Tuning a minibinder against 7-carboxy-7-deazaguanine synthase

The target is 7-carboxy-7-deazaguanine synthase from unclassified Chloroflexota.

Target sequence: MTSTLPVRPFVRQNRFLVNEIFYSIQGEGASIGLPAIFLRLQVCNLTCDWCDTRYTWDINHPDYNKYREVSVDELVPLLESYPCRRLIITGGEPFLHAAVIEQLLERLGPEWQIEIETNGTLPGRASIRERCQLNISPKLPSAHNRAKAIRPAVLDLLKQSPNPWFKFVVAGQADFEAMVKVIDECGLPQERIIVMPEGQDPTTLAEHALEVVELVKEKGYRLLPRLHVLLYGNRRGV

Starting binder: MEAYITEEEALRVARAFRRLMKEKGGSNHADISNVDDAMNFIYGYLDKEDFIQLLDLLIDQYPDEADFFREIKERVEAS

Folding the sequences together gives this model.
């Protein structure tokens, strides 16, 4: 049964589709500024217009095929070779790898701090939601996704995990209003909301932040930069 | 959940597809052990048109369960 479903590479039960692994600083969210190992996984279920990692899902991107299959057995010693025990699993959409992530978590000791960067459209697995910091980035209508990008039942499930954070990338007031609608509709807790300006360079980040700063003050949310963009722009692997 | 499918329906659909893949001699897909796995599969790999095609395949292959899959398909087409 080699059905025409789906067009993206299919994730196997015991292997990651790894785009890149690198050691850098967490540039976003509640853990901003902390050194971490980044594991970027291939494949995403969304097609955001402004995605800065299109090579993980856009079949037309020239770097789309630059990933490799890596087993958990191969990955563990590679991760352990780095001088830190914070791992950020990102992508694409990591929860397409949920079963393999669970296997990895069973192999890593309790000293590991694990973060998942997810778009909030997939539940993952219960063990992952319990063990990891969830950095959840719901995609607003301005991303123009073909697939449904806001799934209230999934967000409701994720907000009940022990350590959820909801990060919204906003380009201006219209995005901010759309964000507030999602927050209100899904009952997302105010103290877990992080607003981040959209942009791939420092000038655009500043412009978009200024457009929303007064609204953030009014709502009592957190406004954070995207530190890696300030330092490196859109450079990969840093 | 979604307007056209419940979690329990998603689990049953995903498991039926997994069973079909095993019967046809292929087994590269991740196991569908629970509702989370089913939702990851359906929301992660299938747009609306793909989901309809999967339901049509299941209707054809499992006539004794076809009414269940047809009911879901009708809801999906109407959404």
């Amino acid at each position: 049964m080699t059905s025409t479903l789906p067009v993206r590479p299919f994730v196997r039960q015991n292997r990651f589709l790894v785009n890149e692994i690198f050691y850098s600083i967490q540039g976003e969210g509640a853990s901003i500024g902390l050194p971490a190992i980044f594991l970027r996984l291939q494949v995403c279920n969304l097609t955001c217009d402004w995605c800065d990692t299109r090579y993980t899902w856009d079949i037309n991107h020239p770097d789309y095929n630059k990933y490799r299959e890596v087993s958990v057995d191969e990955l563990v010693p590679l991760l352990e070779s780095y001088p830190c025990r914070r791992l950020i699993i990102t992508g694409g959409e990591p929860f397409l790898h949920a079963a393999v992530i669970e296997q990895l978590l069973e192999r890593l000791g309790p000293e590991w701090q694990i973060e998942i960067e997810t778009n909030g459209t997939l539940p993952g697995r219960a063990s992952i939601r319990e063990r990891c910091q969830l950095n959840i980035s719901p995609k607003l209508p301005s991303a123009h996704n073909r697939a449904k990008a806001i799934r209230p039942a999934v967000l409701d499930l994720l907000k009940q995990s022990p350590n959820p954070w909801f990060k919204f990338v906003v380009a201006g007031q219209a995005d901010f209003e759309a964000m507030v609608k999602v927050i209100d509709e899904c009952g997302l807790p105010q103290e877990r909301i992080i607003v981040m300006p959209e942009g791939q360079d420092p000038t655009t980040l500043a412009e978009h932040a200024l457009e929303v700063v007064e609204l953030v003050k009014e709502k009592g949310y957190r406004l954070l930069p995207r530190l890696h963009v300030l330092l490196y722009g859109n450079r990969r692997g840093v | 959940m979604e307007a056209y499918i419940t979690e329990e329906e998603a689990l049953r659909v995903a498991r039926a597809f997994r069973r079909l893949m095993k019967e046809k001699g292929g087994s590269n897909h991740a196991d569908i052990s629970n509702v989370d796995d089913a939702m990851n599969f359906i929301y992660g790999y299938l747009d609306k048109e793909d989901f309809i095609q999967l339901l049509d395949l299941l209707i054809d292959q499992y006539p004794d369960e076809a009414d269940f899959f047809r009911e879901i398909k009708e809801r999906v087409e109407a959404s």

All structures here, and the effects of every swap, are inferred from computer predictions rather than measured.

Binder Y43, in helix 2, rests against target R151 and V154, and its backbone hydrogen-bonds to target N45. Is Y43F harmful or helpful to the modelled complex?

Prediction: Harmful. Phenylalanine keeps those contacts, but the binder shifts and its E2 loses a salt bridge to target K148. Nothing local explains why removing the hydroxyl matters. The starting design remains the incumbent, the best so far.

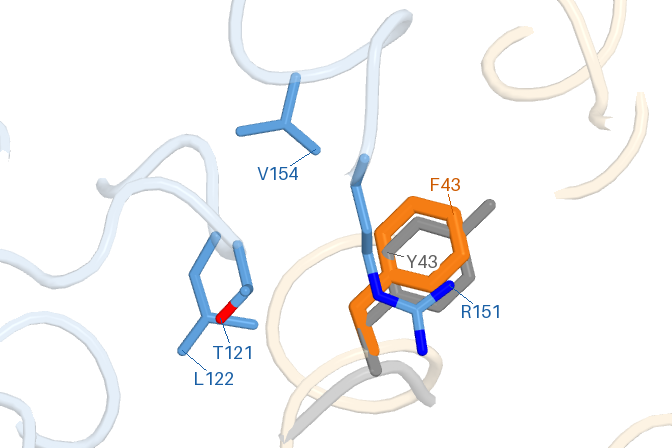
Y43F near target R151 and V154, with the old side chain gray, the new one orange and target residues blue. The close-ups each come from a single predicted structure, whose polar contacts are dashed; a bond that most other predictions lack is treated as absent in the text.

Binder A30 sits in a loop, just grazing target V11 and Q13. True or false: A30I is predicted to favor binding.

Prediction: True, and this variant becomes the incumbent. I30 lies against target F10, and binder D31 gains a salt bridge to target R125. The larger hydrophobic side chain probably covers aromatic surface that alanine cannot reach.

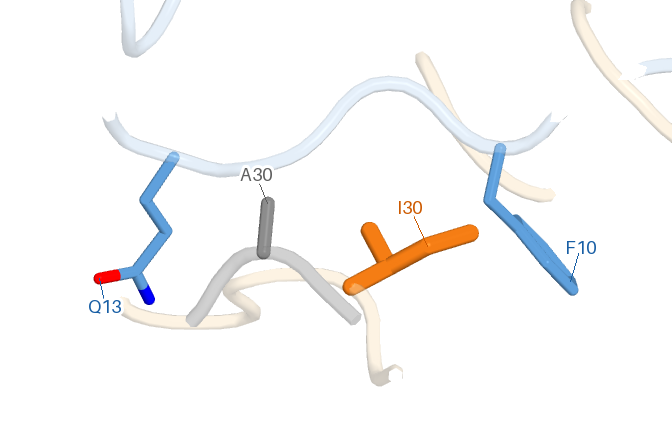
A30I beside target F10 and Q13.

In helix 2, binder D37 pairs with target R125, while binder N40 contacts target P123 and G124, hydrogen-bonding to the latter's backbone. Would D37N/N40D hurt the binder's predicted grip?

Prediction: Yes, severely, and no reliable pose emerges. Neutralizing D37 removes a charge pairing, and aspartate at 40 cannot donate a hydrogen bond as asparagine can. Either could be responsible.

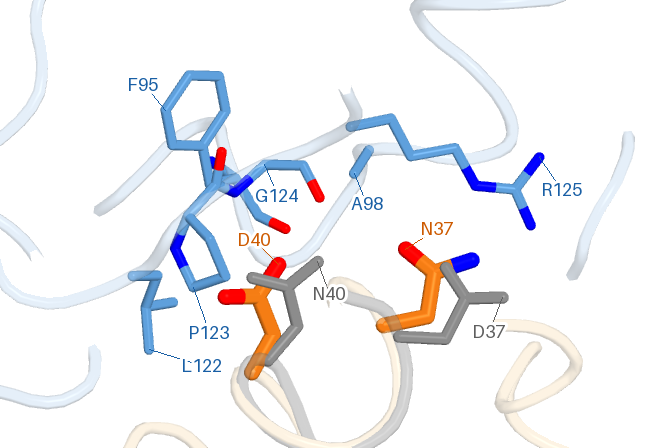
D37N/N40D laid onto the incumbent's pose, near target P123, G124 and R125.

In the incumbent's loops, H29 has no consistent target partner and L46 only brushes target L5, P6 and R8. Is H29L/L46F expected to make the binder stickier?

Prediction: Yes, likely stickier, and both swaps are kept. L29 takes over from I30 on target F10, joined by binder F17, and F46 meets target P6. Binder N28 and I30 form backbone-to-backbone hydrogen bonds with target Q13 and V11, respectively. Better nonpolar packing may settle the loops together, though neither swap is tested alone.

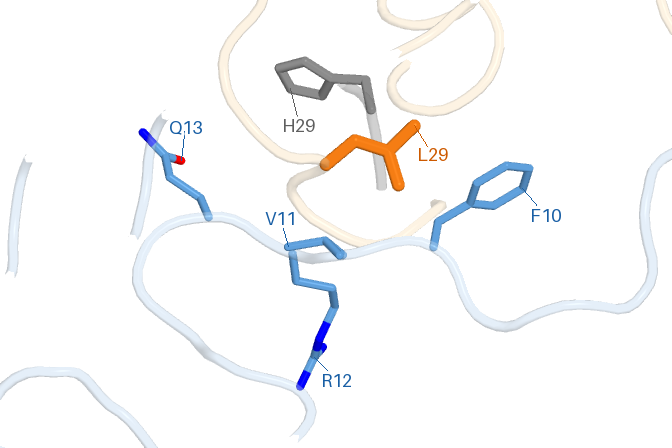
H29L beside target F10, V11, R12 and Q13.

Binder E2, in the N-terminal loop, now leans on target R151. Does E2H harm or help the modelled complex?

Prediction: It harms it. Histidine scarcely reaches target K148 and R151, and binder N28 and I30 lose their backbone bonds to the target. An acid plausibly suits this positive patch better than a mostly neutral histidine.

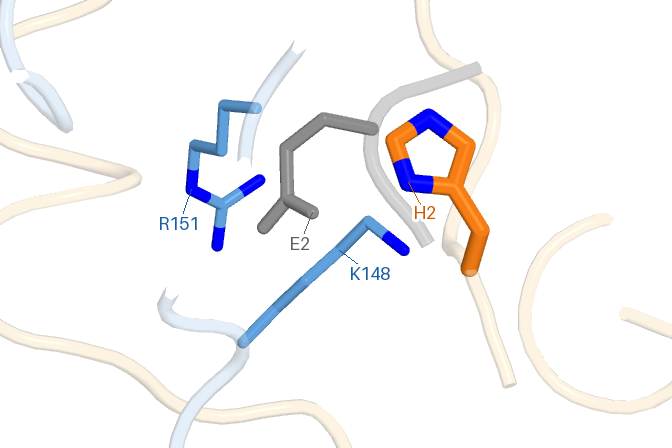
E2H near target K148 and R151, with the old binder laid onto the new pose.

Binder loop residues N28 and I30 bond to the backbone of target Q13 and V11, and I30 nestles among target V11, H97, A99 and V100. True or false: N28F/I30F is expected to favor binding.

Prediction: False; it strongly disfavors binding. F28 finds no lasting partner, F30 merely skims target V11 and L96, and binder F17 and L29 leave target F10. One or both rings may be too bulky for this closely fitted loop.

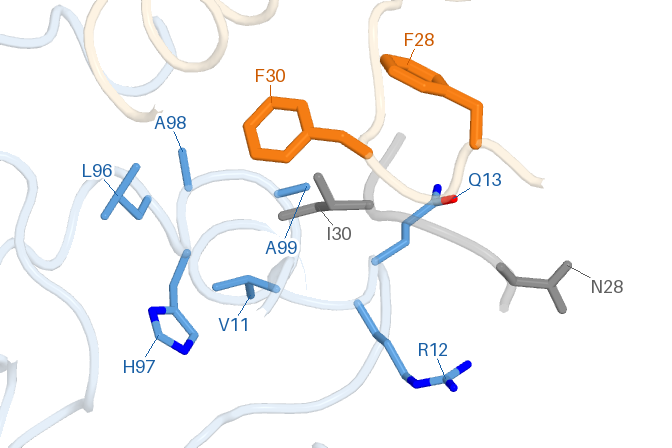
N28F/I30F near target V11, Q13, L96 and H97.

Binder loop residue L29 covers target F10. In helix 2, binder D36 contacts target P123 and R125 and pairs with R129, while binder Y45 touches target F10 and L96 and hydrogen-bonds with R8, P9 and V11. Would L29G/D36Y/Y45A weaken the predicted grip?

Prediction: Yes, greatly, leaving the binder's placement uncertain. Stripping two side chains from target F10 while removing a salt bridge probably costs too much, although the effects cannot be separated.

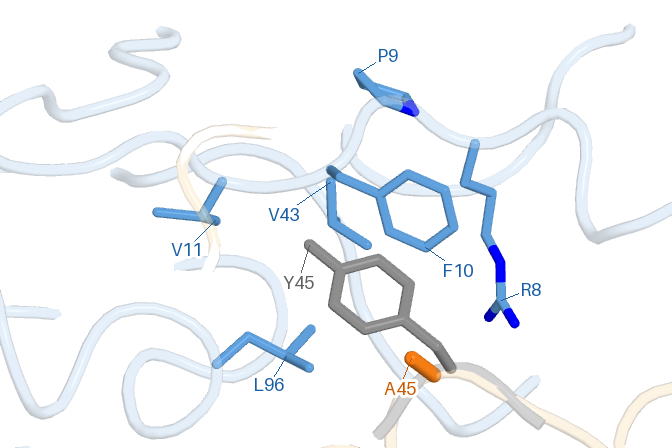
Y45A laid onto the incumbent's pose, near target P9, F10, V11 and L96.

In the binder's loop, S27 grazes target R12 and L29 rests on target F10. Binder Y43 contacts target N45 and R151. Is S27Y/L29I/Y43E predicted to make the binder stickier?

Prediction: No, likely far less sticky, with no dependable pose. Losing the aromatic ring against target R151 is one possible cause, but either loop swap could contribute.

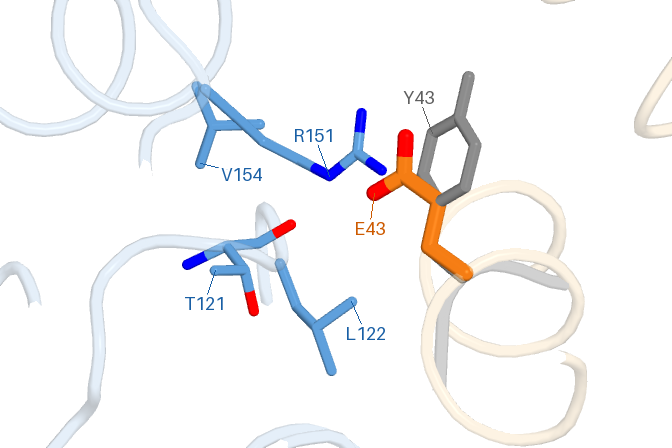
Y43E laid onto the incumbent's pose, near target R151 and V154.

Binder D36 lies against target P123 and R125 and forms a salt bridge with R129. Is D36I alone harmful or helpful to the modelled complex?

Prediction: Very harmful. The binder can no longer be placed with confidence. Isoleucine cannot pair with arginine, which suggests that the charge matters here.

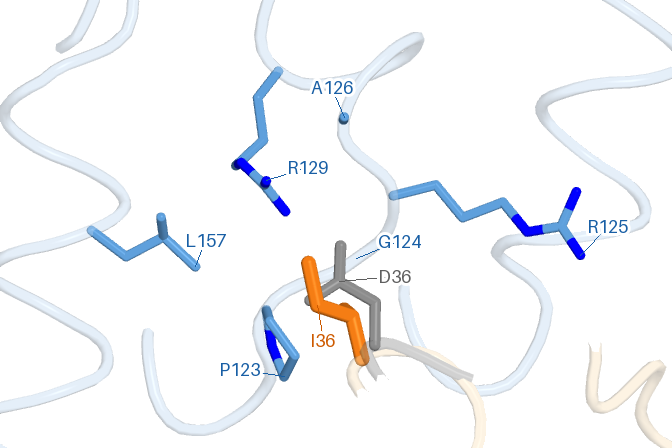
D36I laid onto the incumbent's pose, near target P123, R125 and R129.

Binder M39 shares target P123 with binder D36, the partner of target R129 one helical turn away. True or false: D36E/M39F is predicted to favor binding.

Prediction: False; it disfavors binding by a wide margin. E36 keeps the salt bridge and bonds to the backbone of target A126, but leaves P123, which F39 still touches. Binder I30 loses target A99 and V100, and binder Y45 loses its bond to target P9. Extra bulk from either swap may nudge the wider interface out of place.

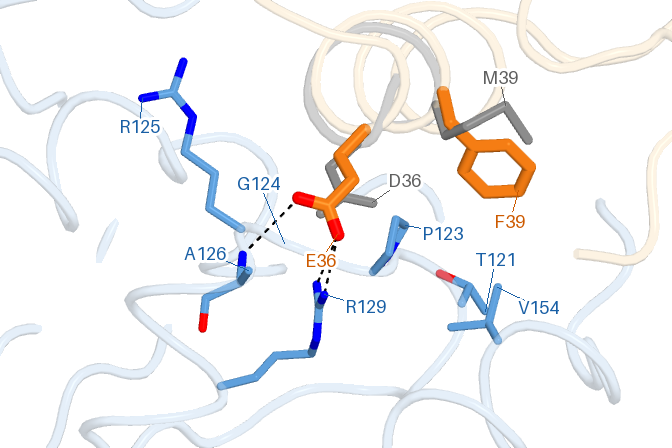
D36E/M39F near target P123, A126 and R129.

Binder L29 sits on target F10, and binder D36 engages target P123, R125 and R129. Would L29V/D36Y hurt the computed grip?

Prediction: Yes, it would weaken it sharply. V29 leaves F10 and hardly reaches target V11 and Q13. Y36 contacts target P123 and L157 but forms no salt bridge. Valine may be too short, and tyrosine's packing may be a poor trade for charge.

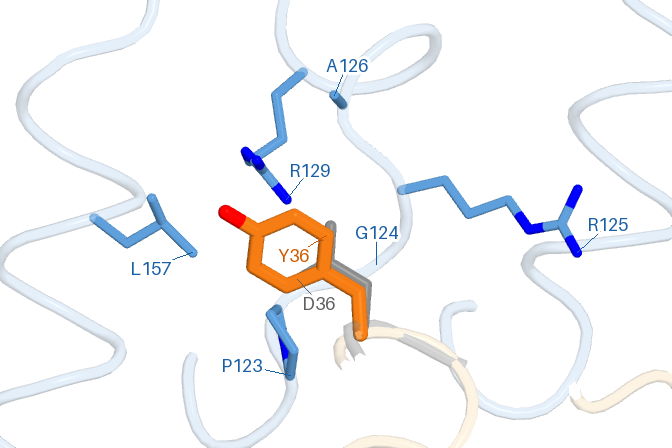
D36Y near target P123, R129 and L157.

Binder A3, in a loop, has no stable target contact. Binder K24 in helix 1 and loop residue S27 only brush target M1 and R12, respectively. Is A3L/K24R/S27G expected to make the binder stickier?

Prediction: Yes, likely stickier, and all three swaps join the incumbent. None of the new residues holds a target contact, though binder N28 now rests against target Q13. Glycine might let the loop bend more comfortably, but the contacts do not establish a cause.

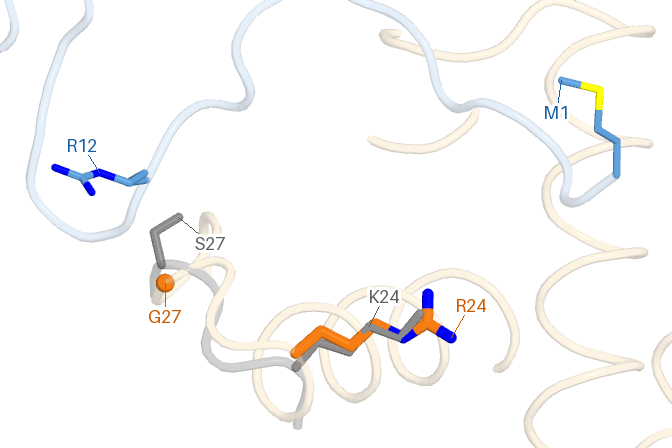
K24R and S27G with target M1 and R12.

Binder D37, in helix 2, forms a salt bridge with target R125. Is D37H harmful or helpful to the modelled complex?

Prediction: Severely harmful, with no trustworthy pose. Like the earlier asparagine, histidine removes the negative charge, and this single swap suggests the pairing with R125 is important.

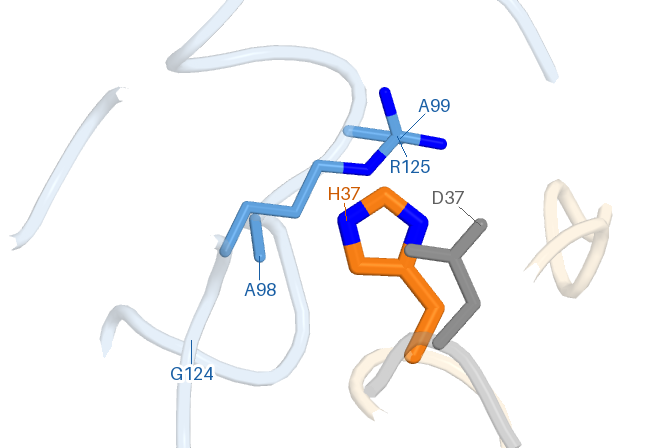
D37H laid onto the incumbent's pose, near target G124 and R125.

Binder N40 bonds to the backbone of target G124, and binder Y45 engages target R8 through V11 and L96. Binder D47, in the following loop, pairs with target R146. True or false: N40D/Y45D/D47G is expected to favor binding.

Prediction: False; it heavily disfavors binding, and the pose is unresolved. A hydrogen-bond donor, an aromatic ring and a salt bridge disappear together, and any of these losses could contribute.

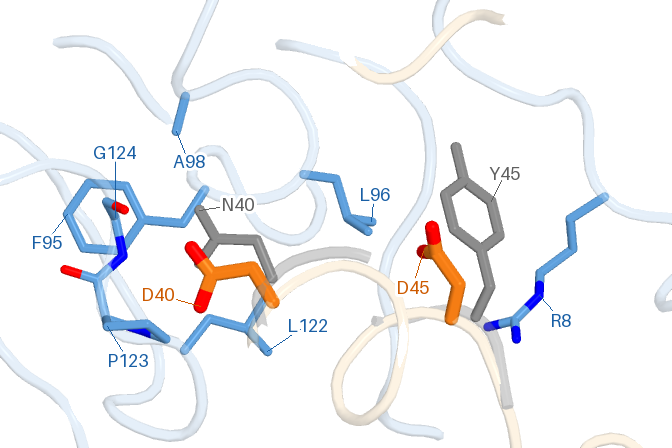
N40D and Y45D laid onto the incumbent's pose, near target R8, L96, P123 and G124.

Binder loop residue D31 also forms a salt bridge with target R125. Would D31N hurt the predicted grip?

Prediction: No, binding should hold about steady, and the incumbent stays. N31 hydrogen-bonds to target Q13 instead, as does the backbone of binder L29. These bonds may compensate, or the bridge may be dispensable while binder D37 remains.

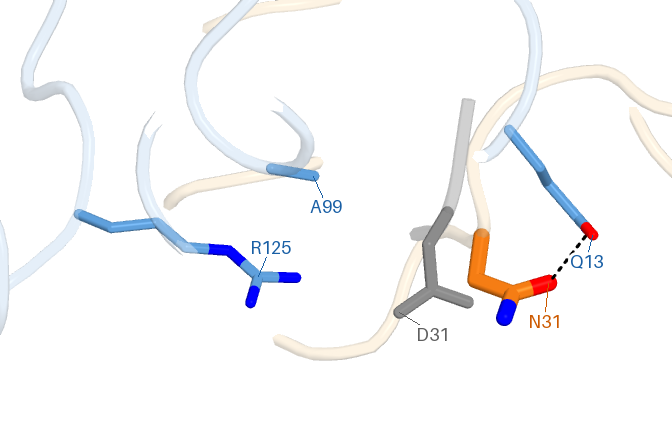
D31N near target Q13, A99 and R125.

In the binder's loops, Y4 makes no regular target contact and S33 just reaches target R125. Is Y4K/S33Q predicted to make the binder stickier?

Prediction: No, likely about the same, so neither swap is kept. K4 finds no steady partner and Q33 still only grazes R125, suggesting both positions are peripheral.

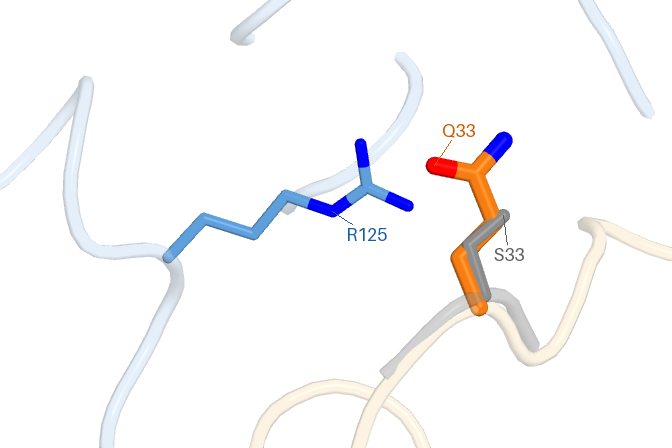
S33Q beside target R125.

The best design overall carries A3L/K24R/S27G/H29L/A30I/L46F. It is predicted to be far better than the start, with a confidently modelled interface.

Final binder: MELYITEEEALRVARAFRRLMKERGGGNLIDISNVDDAMNFIYGYFDKEDFIQLLDLLIDQYPDEADFFREIKERVEAS

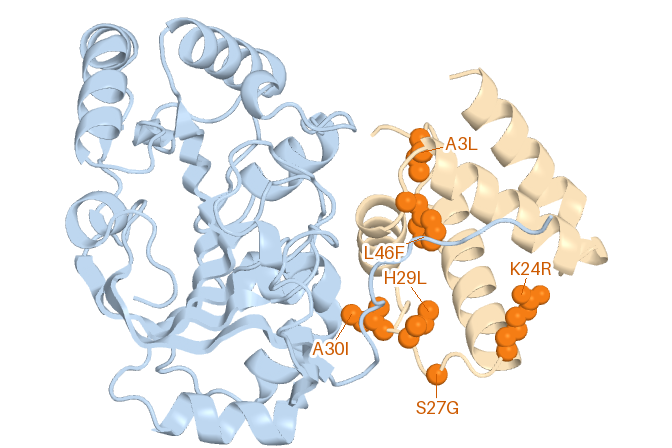
The final complex, with the target pale blue, the binder pale orange and side chains that differ from the start as orange spheres.

The predictions favor a binder that surrounds target F10 with nonpolar and aromatic side chains, here F17, L29, F41 and Y45, with binder F46 on target P6 nearby. They favor isoleucine at binder position 30, against target V11, H97, A99 and V100, in a loop whose backbone bonds to target V11 and Q13.

Along binder helix 2, they favor aspartates at 36 and 37 for target R129 and R125, and tyrosine over phenylalanine at 43. Glutamate also fares better than histidine at binder position 2, while the charge at 31 appears optional. Binder M39, N40 and Y45 look worth keeping, though they are only changed alongside other residues. The changes to avoid, as modelled, are removing the helix 2 aspartates, uncovering target F10, and adding bulk at binder positions 28 and 30 together or 36 and 39 together.